Q: The target is an ANTAR domain-containing protein from Nocardioidaceae: MERDEEQDEHRAQLDRLRFVQAVAEHATQVVALITRARSVDEAVVTVARLLDVDEVTVMSGLAQFNLLALTRPATERRAALLAEPS

The starting antibody Fv, numbered sequentially along each chain (prefixed H: and L:, with target residues unprefixed), is: VH: EVQLVESGGGLVQPGGSLRLSCAASGFTLGSYNMNWVRQAPGKGLEWVANILRSTGNTYYVDSVRGRFTISRDNAKNSLYLQMNSLRAEDTAVYYCARDRHYDFSGSSPAAAYWGQGTLVTVSS VL: DIQMTQSPSTLSASVGDRVTITCRASQSVYDVLAWYQQKPRKAPKLLIYKASSLQSGVPSRFSGSGSGTEFTLTISSLQPDDFATYYCQQLIYGPLTFGGGTKVEIK

Here is the predicted structure of the unmutated complex.
Amino acid sequence: MERDEEQDEHRAQLDRLRFVQAVAEHATQVVALITRARSVDEAVVTVARLLDVDEVTVMSGLAQFNLLALTRPATERRAALLAEPS
Amino acid sequence: EVQLVESGGGLVQPGGSLRLSCAASGFTLGSYNMNWVRQAPGKGLEWVANILRSTGNTYYVDSVRGRFTISRDNAKNSLYLQMNSLRAEDTAVYYCARDRHYDFSGSSPAAAYWGQGTLVTVSS
Amino acid sequence: DIQMTQSPSTLSASVGDRVTITCRASQSVYDVLAWYQQKPRKAPKLLIYKASSLQSGVPSRFSGSGSGTEFTLTISSLQPDDFATYYCQQLIYGPLTFGGGTKVEIK
Repeated sequence: MERDEEQDEHRAQLDRLRFVQAVAEHATQVVALITRARSVDEAVVTVARLLDVDEVTVMSGLAQFNLLALTRPATERRAALLAEPS
Repeated sequence: EVQLVESGGGLVQPGGSLRLSCAASGFTLGSYNMNWVRQAPGKGLEWVANILRSTGNTYYVDSVRGRFTISRDNAKNSLYLQMNSLRAEDTAVYYCARDRHYDFSGSSPAAAYWGQGTLVTVSS
Repeated sequence: DIQMTQSPSTLSASVGDRVTITCRASQSVYDVLAWYQQKPRKAPKLLIYKASSLQSGVPSRFSGSGSGTEFTLTISSLQPDDFATYYCQQLIYGPLTFGGGTKVEIK
């Protein structure tokens, strides 16, 4: 019980970092898809297809996305964290 | 092993209805984006519809919107295509197809597993 | 809708030839493109996903390249098993359109 919850929380934290990193690595394409979209649904679906991320994750991740996370130092810090052995 | 088996095809008159089924085995159908793709005799492939695993949202090619309904029954591990108001141009082999595994590790949308298809003939 | 134009529509080749098939999109599909092989009366088989990634179990003589609007599928040394029809599919914007196909025939 306790161990399963810790592993789930750690995986969820890694998935959040992976989502932000995926956006950072495709930032101009993500913005292009969003600004061209005729609806929120179209933006979510096309970004999900670009990033290969499920649509619920895209909706929640983009709705409160901190654009300052796209700076070079933040991007480099996330890359280092994601490269660490678990 | 992953298998998809379509059924329910046959001969039907214009304006008629058919319900196609796709029985899945070797995986949980509700965990993947699922597609219907058709191929008219002697012609190329045409994407028809899909249903998204996470939202259950459905999308269609314009020529079938309002006439066809994609659905799934997770308890029966099956995908369906209800086809109403059939037209001659709907004559095709209909394939059920599953996308690649969905994760962050470089997977992308693309139909990795296909059934062998079921023939629908719409003729007077 | 995005139009996907394949060329050539038919190609004659001999075993051992290098074969190149082209797919052009009417607008950018980024790298969200797949290639399929289909033999007569058989279901399509996925070869390449994300423009250049080789699907598991597909021989290494198949490769894909391109991004944006121009994509190629290359067979480095054509084998007897490779005589088939090939389709590209864009997977970014619905409807998820296929190209018209390229039939590779024995010369």

A: Every structure and effect on binding here is a prediction, with no measurement behind it.

Q: What does H:F104A do?

A: Predicted binding is about the same, so the parent stays. In CDR-H3, H:F104 lies against D15, R18, F19 and V53, while alanine makes no lasting contact. The ring seems dispensable, though new light-chain contacts with R36 may compensate.

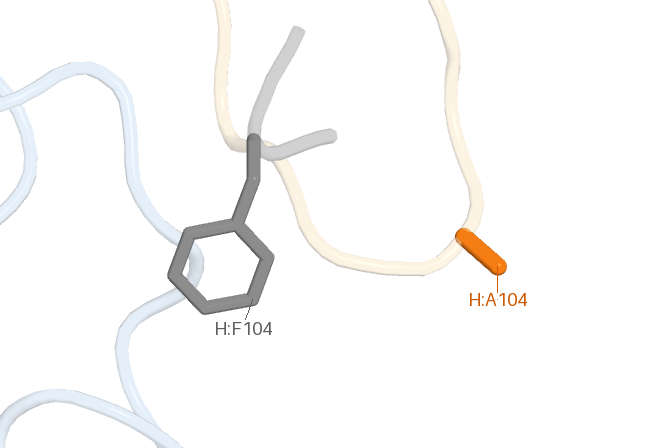
H:F104A, with no target residue near enough to draw; close-ups show old side chains in gray, new ones in orange and target residues in blue. The close-ups each come from a single predicted structure, whose polar contacts are dashed; a bond that most other predictions lack is treated as absent in the text.

Q: What about H:N33R in CDR-H1?

A: It underperforms badly in silico and is dropped. The asparagine only grazes E55, and the arginine variant cannot be placed reliably on the target. Arginine could pair with glutamate in principle, but may be too bulky here.

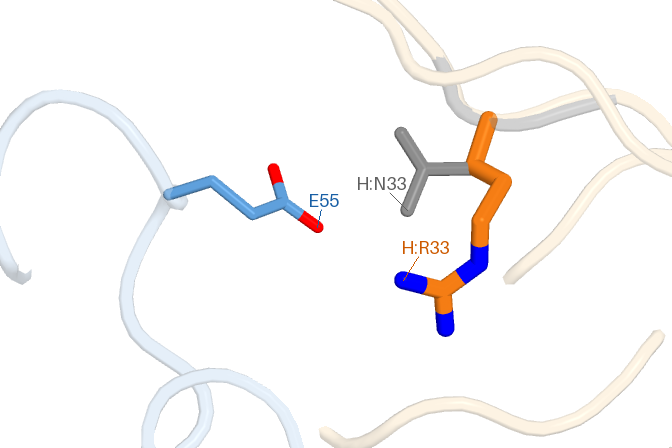
H:N33R overlaid on the parent's pose, near E55.

Q: How does L:I92A + L:L96F fare?

A: The predicted effect is strongly negative, and the parent is kept. In CDR-L3, L:I92 nestles among L33, T46, R49 and L50, with a backbone hydrogen bond to R49, while L:L96 just brushes R49. No dependable binding arrangement emerges. Lost hydrophobic contact or crowding by phenylalanine could each be responsible.

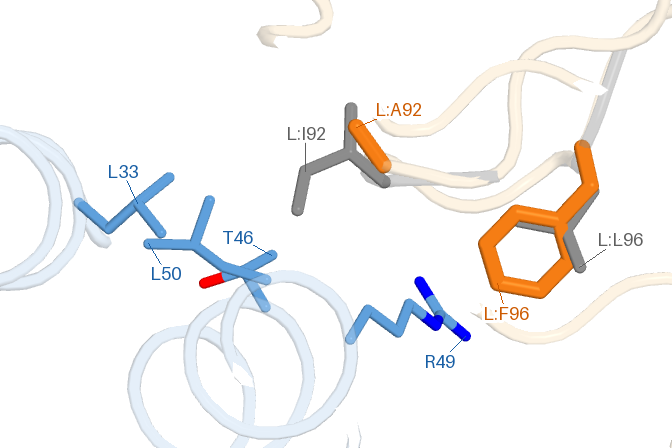
L:I92A + L:L96F overlaid on the parent's pose, with L33, T46, R49 and L50.

Q: And L:K50Y + L:I92S?

A: Predicted binding is much weaker, so neither is retained. The pair removes the CDR-L2 lysine that hydrogen-bonds to the backbone of target L50 and puts a small polar group on the hydrophobic patch. Placement is again uncertain. Both pairs shrink L:I92, which suggests its bulk matters without isolating it.

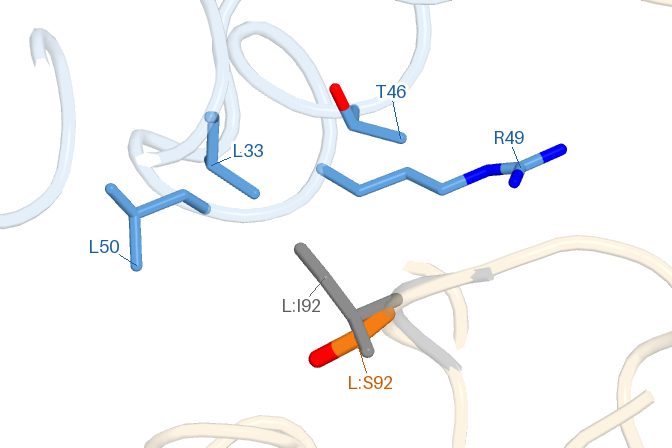
L:I92S overlaid on the parent's pose, with L33, T46, R49 and L50.

Q: What happens with L:I92L?

A: This design outperforms the parent in silico and takes its place. Leucine keeps the packing with L33 and T46 and the backbone bond to R49, but no longer packs against R49 or L50. Elsewhere, H:Y59 gains packing with D41. Leucine's different branching may fit this helical surface better, though the contacts alone do not explain the gain.

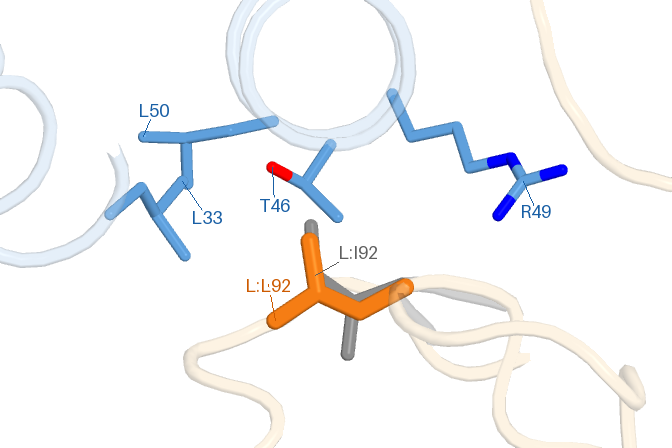
L:I92L beside L33, T46, R49 and L50.

Q: What comes of L:Y30F + L:D31Y in CDR-L1?

A: Predicted binding is stronger, and both replacements carry forward. Phenylalanine covers Q29, L33 and L50 as tyrosine did. Where aspartate hardly reached L50, L:Y31 packs against H26 and L50 and hydrogen-bonds to H26 and the L50 backbone, a backbone contact that L:K50 gives up. A ring with a polar tip plausibly suits this mixed surface, but the two effects are not separated.

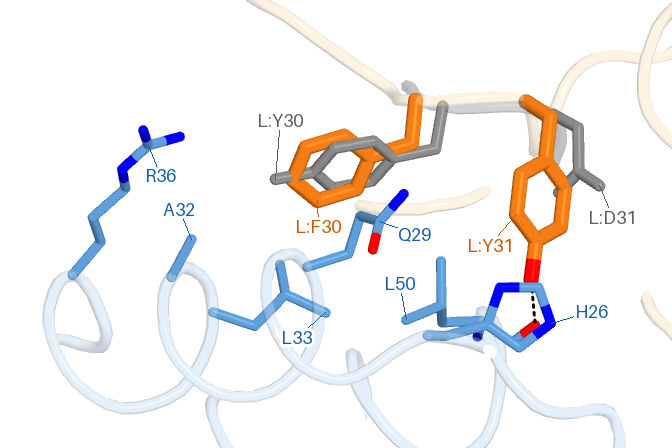
L:Y30F + L:D31Y with H26, Q29, L33 and L50.

Q: How does H:L52R in CDR-H2 compare?

A: It is computed to be unfavorable and is set aside. Leucine rests against E55. Arginine adds a salt bridge there, but brings its positive charge near R49. H:S54 loses its hydrogen bond to E55, and H:Y59 leaves D41. Repulsion and these losses probably outweigh the new pairing.

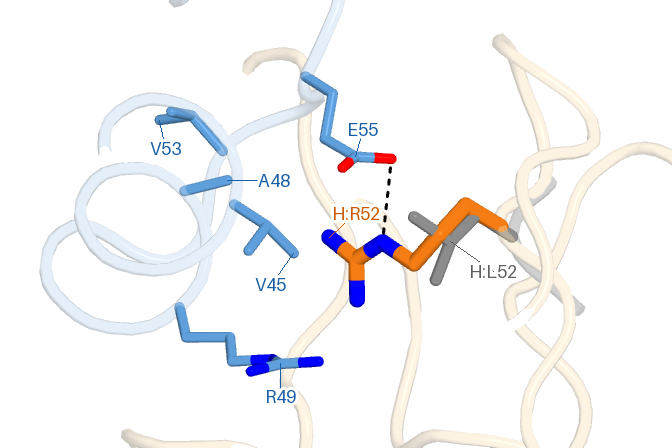
H:L52R with V45, R49, V53 and E55.

Q: What about H:P109M + L:F30T?

A: Predicted binding is far weaker, leaving the parent in place. H:P109 in CDR-H3 sits against R49, and L:F30 spans Q29, L33 and L50. The variant has no trustworthy docked position. Losing proline's rigidity, the aromatic cover, or both could account for that.

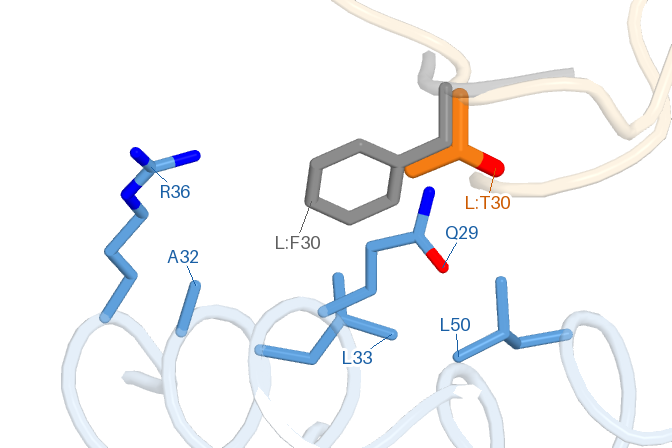
L:F30T with Q29, A32, L33, R36 and L50.

Q: What does H:S54D + L:Y31D do?

A: The predicted effect is negative, so the pair is dropped. In CDR-H2, aspartate trades serine's hydrogen bond to E55 for bonds to the E55 and V56 backbone, while approaching the like-charged target D54. H:Y59 moves from D41 to V45 and E55. Restoring L:D31 also gives up H26 and nearly all contact with L50. Either replacement could be costly.

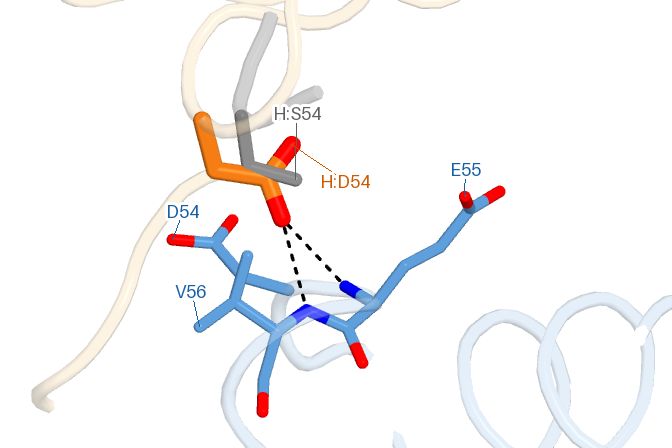
H:S54D beside target D54, E55 and V56.

Q: And H:L52N + H:P109H?

A: This design underperforms in silico, and the parent remains. Asparagine keeps leucine's packing with E55 and adds a hydrogen bond, while histidine lies against R49 as proline did. However, H:S54 loses its bond to E55 and H:Y59 again leaves D41. That rearrangement may be the cost, but it cannot be assigned to one replacement.

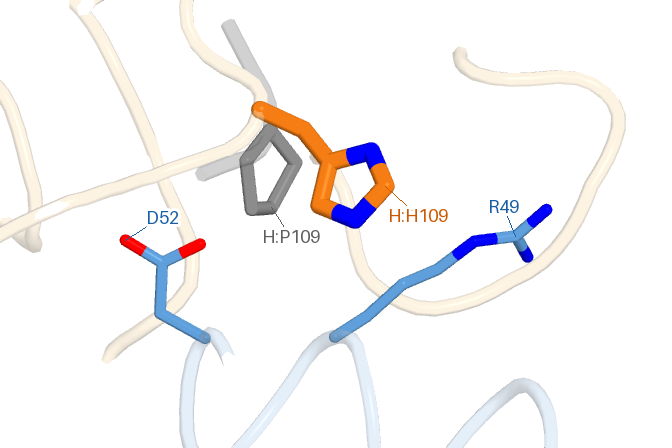
H:P109H near R49 and D52.

Q: What is the effect of H:D103E in CDR-H3?

A: It is computed to be favorable and becomes the parent. Neither aspartate nor the longer glutamate holds a lasting contact with the target, so the contacts leave this gain unexplained.

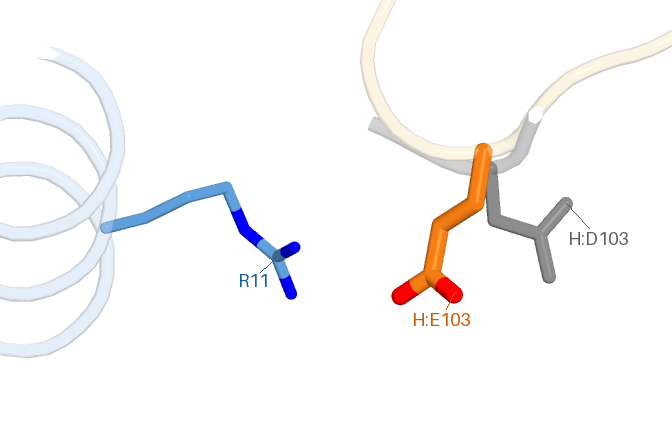
H:D103E with target R11.

Q: How about L:L91K in CDR-L3?

A: Predicted binding is weaker, so leucine stays. Both side chains only skim R49. Elsewhere, H:R53 gains a salt bridge to D54, but H:Y102 loses D52, and H:S105 loses its hydrogen bond to D52 and its packing with V53. The added charge may unsettle CDR-H3 indirectly.

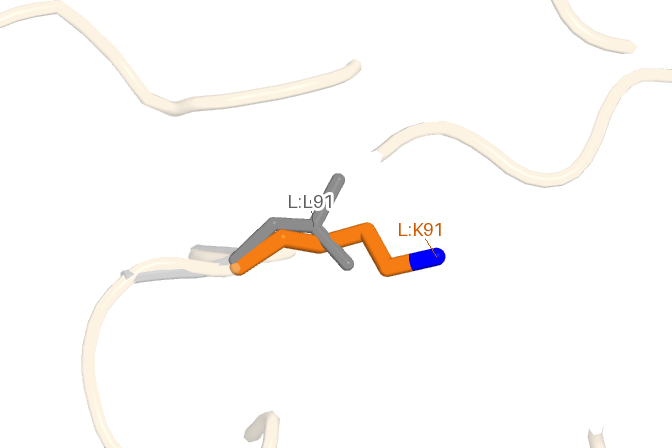
L:L91K, with no target residue near enough to draw.

Q: What does H:S54D do by itself?

A: It underperforms in silico and is not kept. Serine's bond to E55 again gives way to backbone bonds with E55 and V56, with aspartate close to target D54. Despite new bonds from neighboring residues, H:Y59 loses D41 and H:S105 loses its bond to D52. This acidic stretch appears to disfavor another negative charge, even with L:Y31 present.

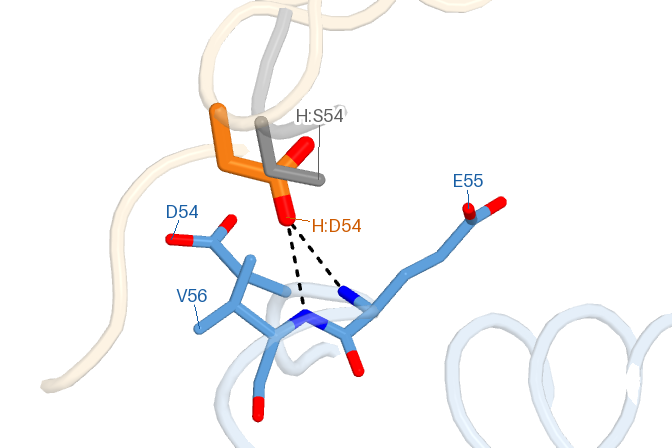
H:S54D with target D54, E55 and V56.

Q: And H:L52R on the current parent?

A: The predicted effect is negative here too, and leucine is retained. Arginine again forms a salt bridge with E55 close to R49, and H:Y59 separates from D41. L:V32 also loses its packing with R49. The repeat suggests that a charge must suit all its neighbors, not just one partner.

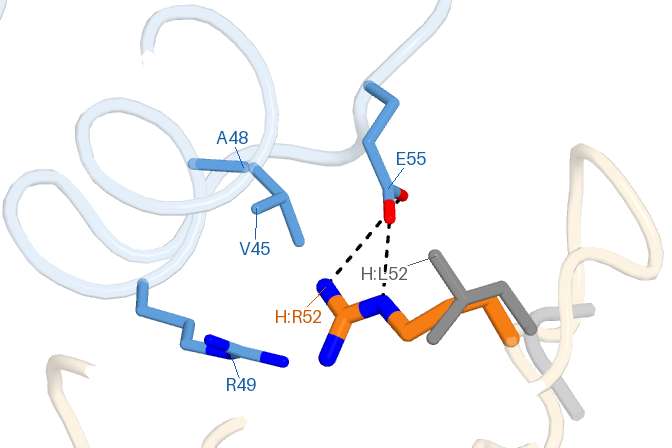
H:L52R with V45, A48, R49 and E55.

Q: What about H:T55S in CDR-H2?

A: Predicted binding is essentially unchanged, and the parent stands. Threonine scarcely reaches E55 and V56, whereas serine packs against E55 and bonds to it through both side chain and backbone. H:S54 meanwhile shifts its hydrogen bond from E55 to D54, so the gains may largely amount to an exchange of partners.

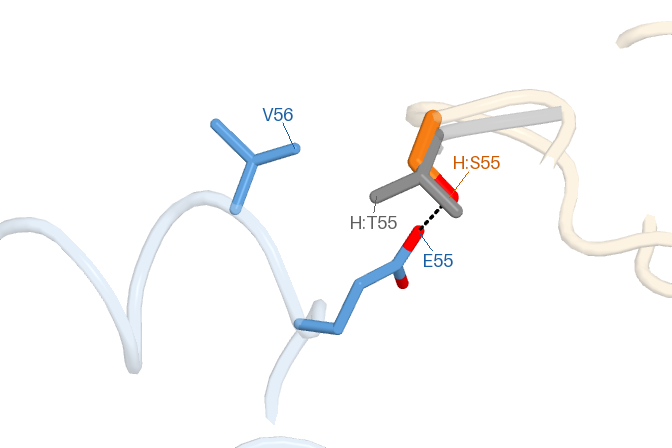
H:T55S beside E55 and V56.

Q: Which design is best overall?

A: The one carrying H:D103E + L:Y30F + L:D31Y + L:I92L. It has a confidently modelled interface and far outperforms the start in silico: VH: EVQLVESGGGLVQPGGSLRLSCAASGFTLGSYNMNWVRQAPGKGLEWVANILRSTGNTYYVDSVRGRFTISRDNAKNSLYLQMNSLRAEDTAVYYCARDRHYEFSGSSPAAAYWGQGTLVTVSS VL: DIQMTQSPSTLSASVGDRVTITCRASQSVFYVLAWYQQKPRKAPKLLIYKASSLQSGVPSRFSGSGSGTEFTLTISSLQPDDFATYYCQQLLYGPLTFGGGTKVEIK

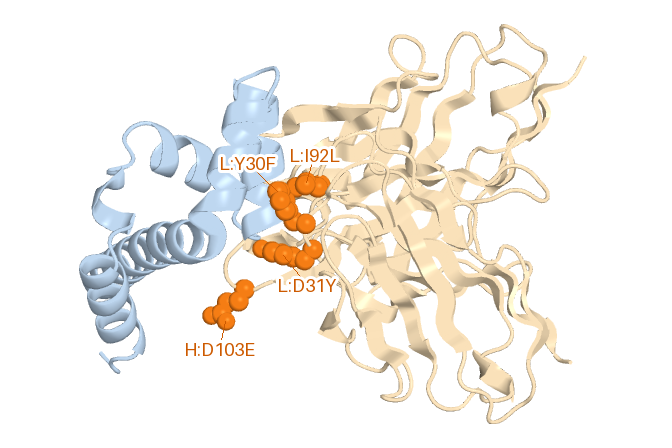
The final complex, with the target in pale blue, the binder in pale orange and side chains that differ from the start as orange spheres.

Q: What does this target want from a binder?

A: The predictions favor hydrophobic and aromatic cover of the helical face formed by H26, Q29, L33, T46, R49 and L50. That means rings at L:F30 and L:Y93, a hydrogen-bonding ring at L:Y31 and leucine at L:92, with L:V32 and H:P109 against R49.

On the acidic side, the best model has H:S105 and H:S108 hydrogen-bonding to D52 and L:K50 forming a salt bridge with it. Neutral H:L52 and H:S54 meet E55, and H:Y59 holds D41, a contact lost in several designs with weaker predicted binding. Glutamate is favored at H:103 for unclear reasons, while H:F104 and H:T55 tolerate the smaller residues tried.

The predictions argue against arginine at H:33 or H:52, aspartate at H:54 and lysine at L:91. Shrinking L:30, L:31 or L:92 also looks risky, although each was reduced only alongside another replacement.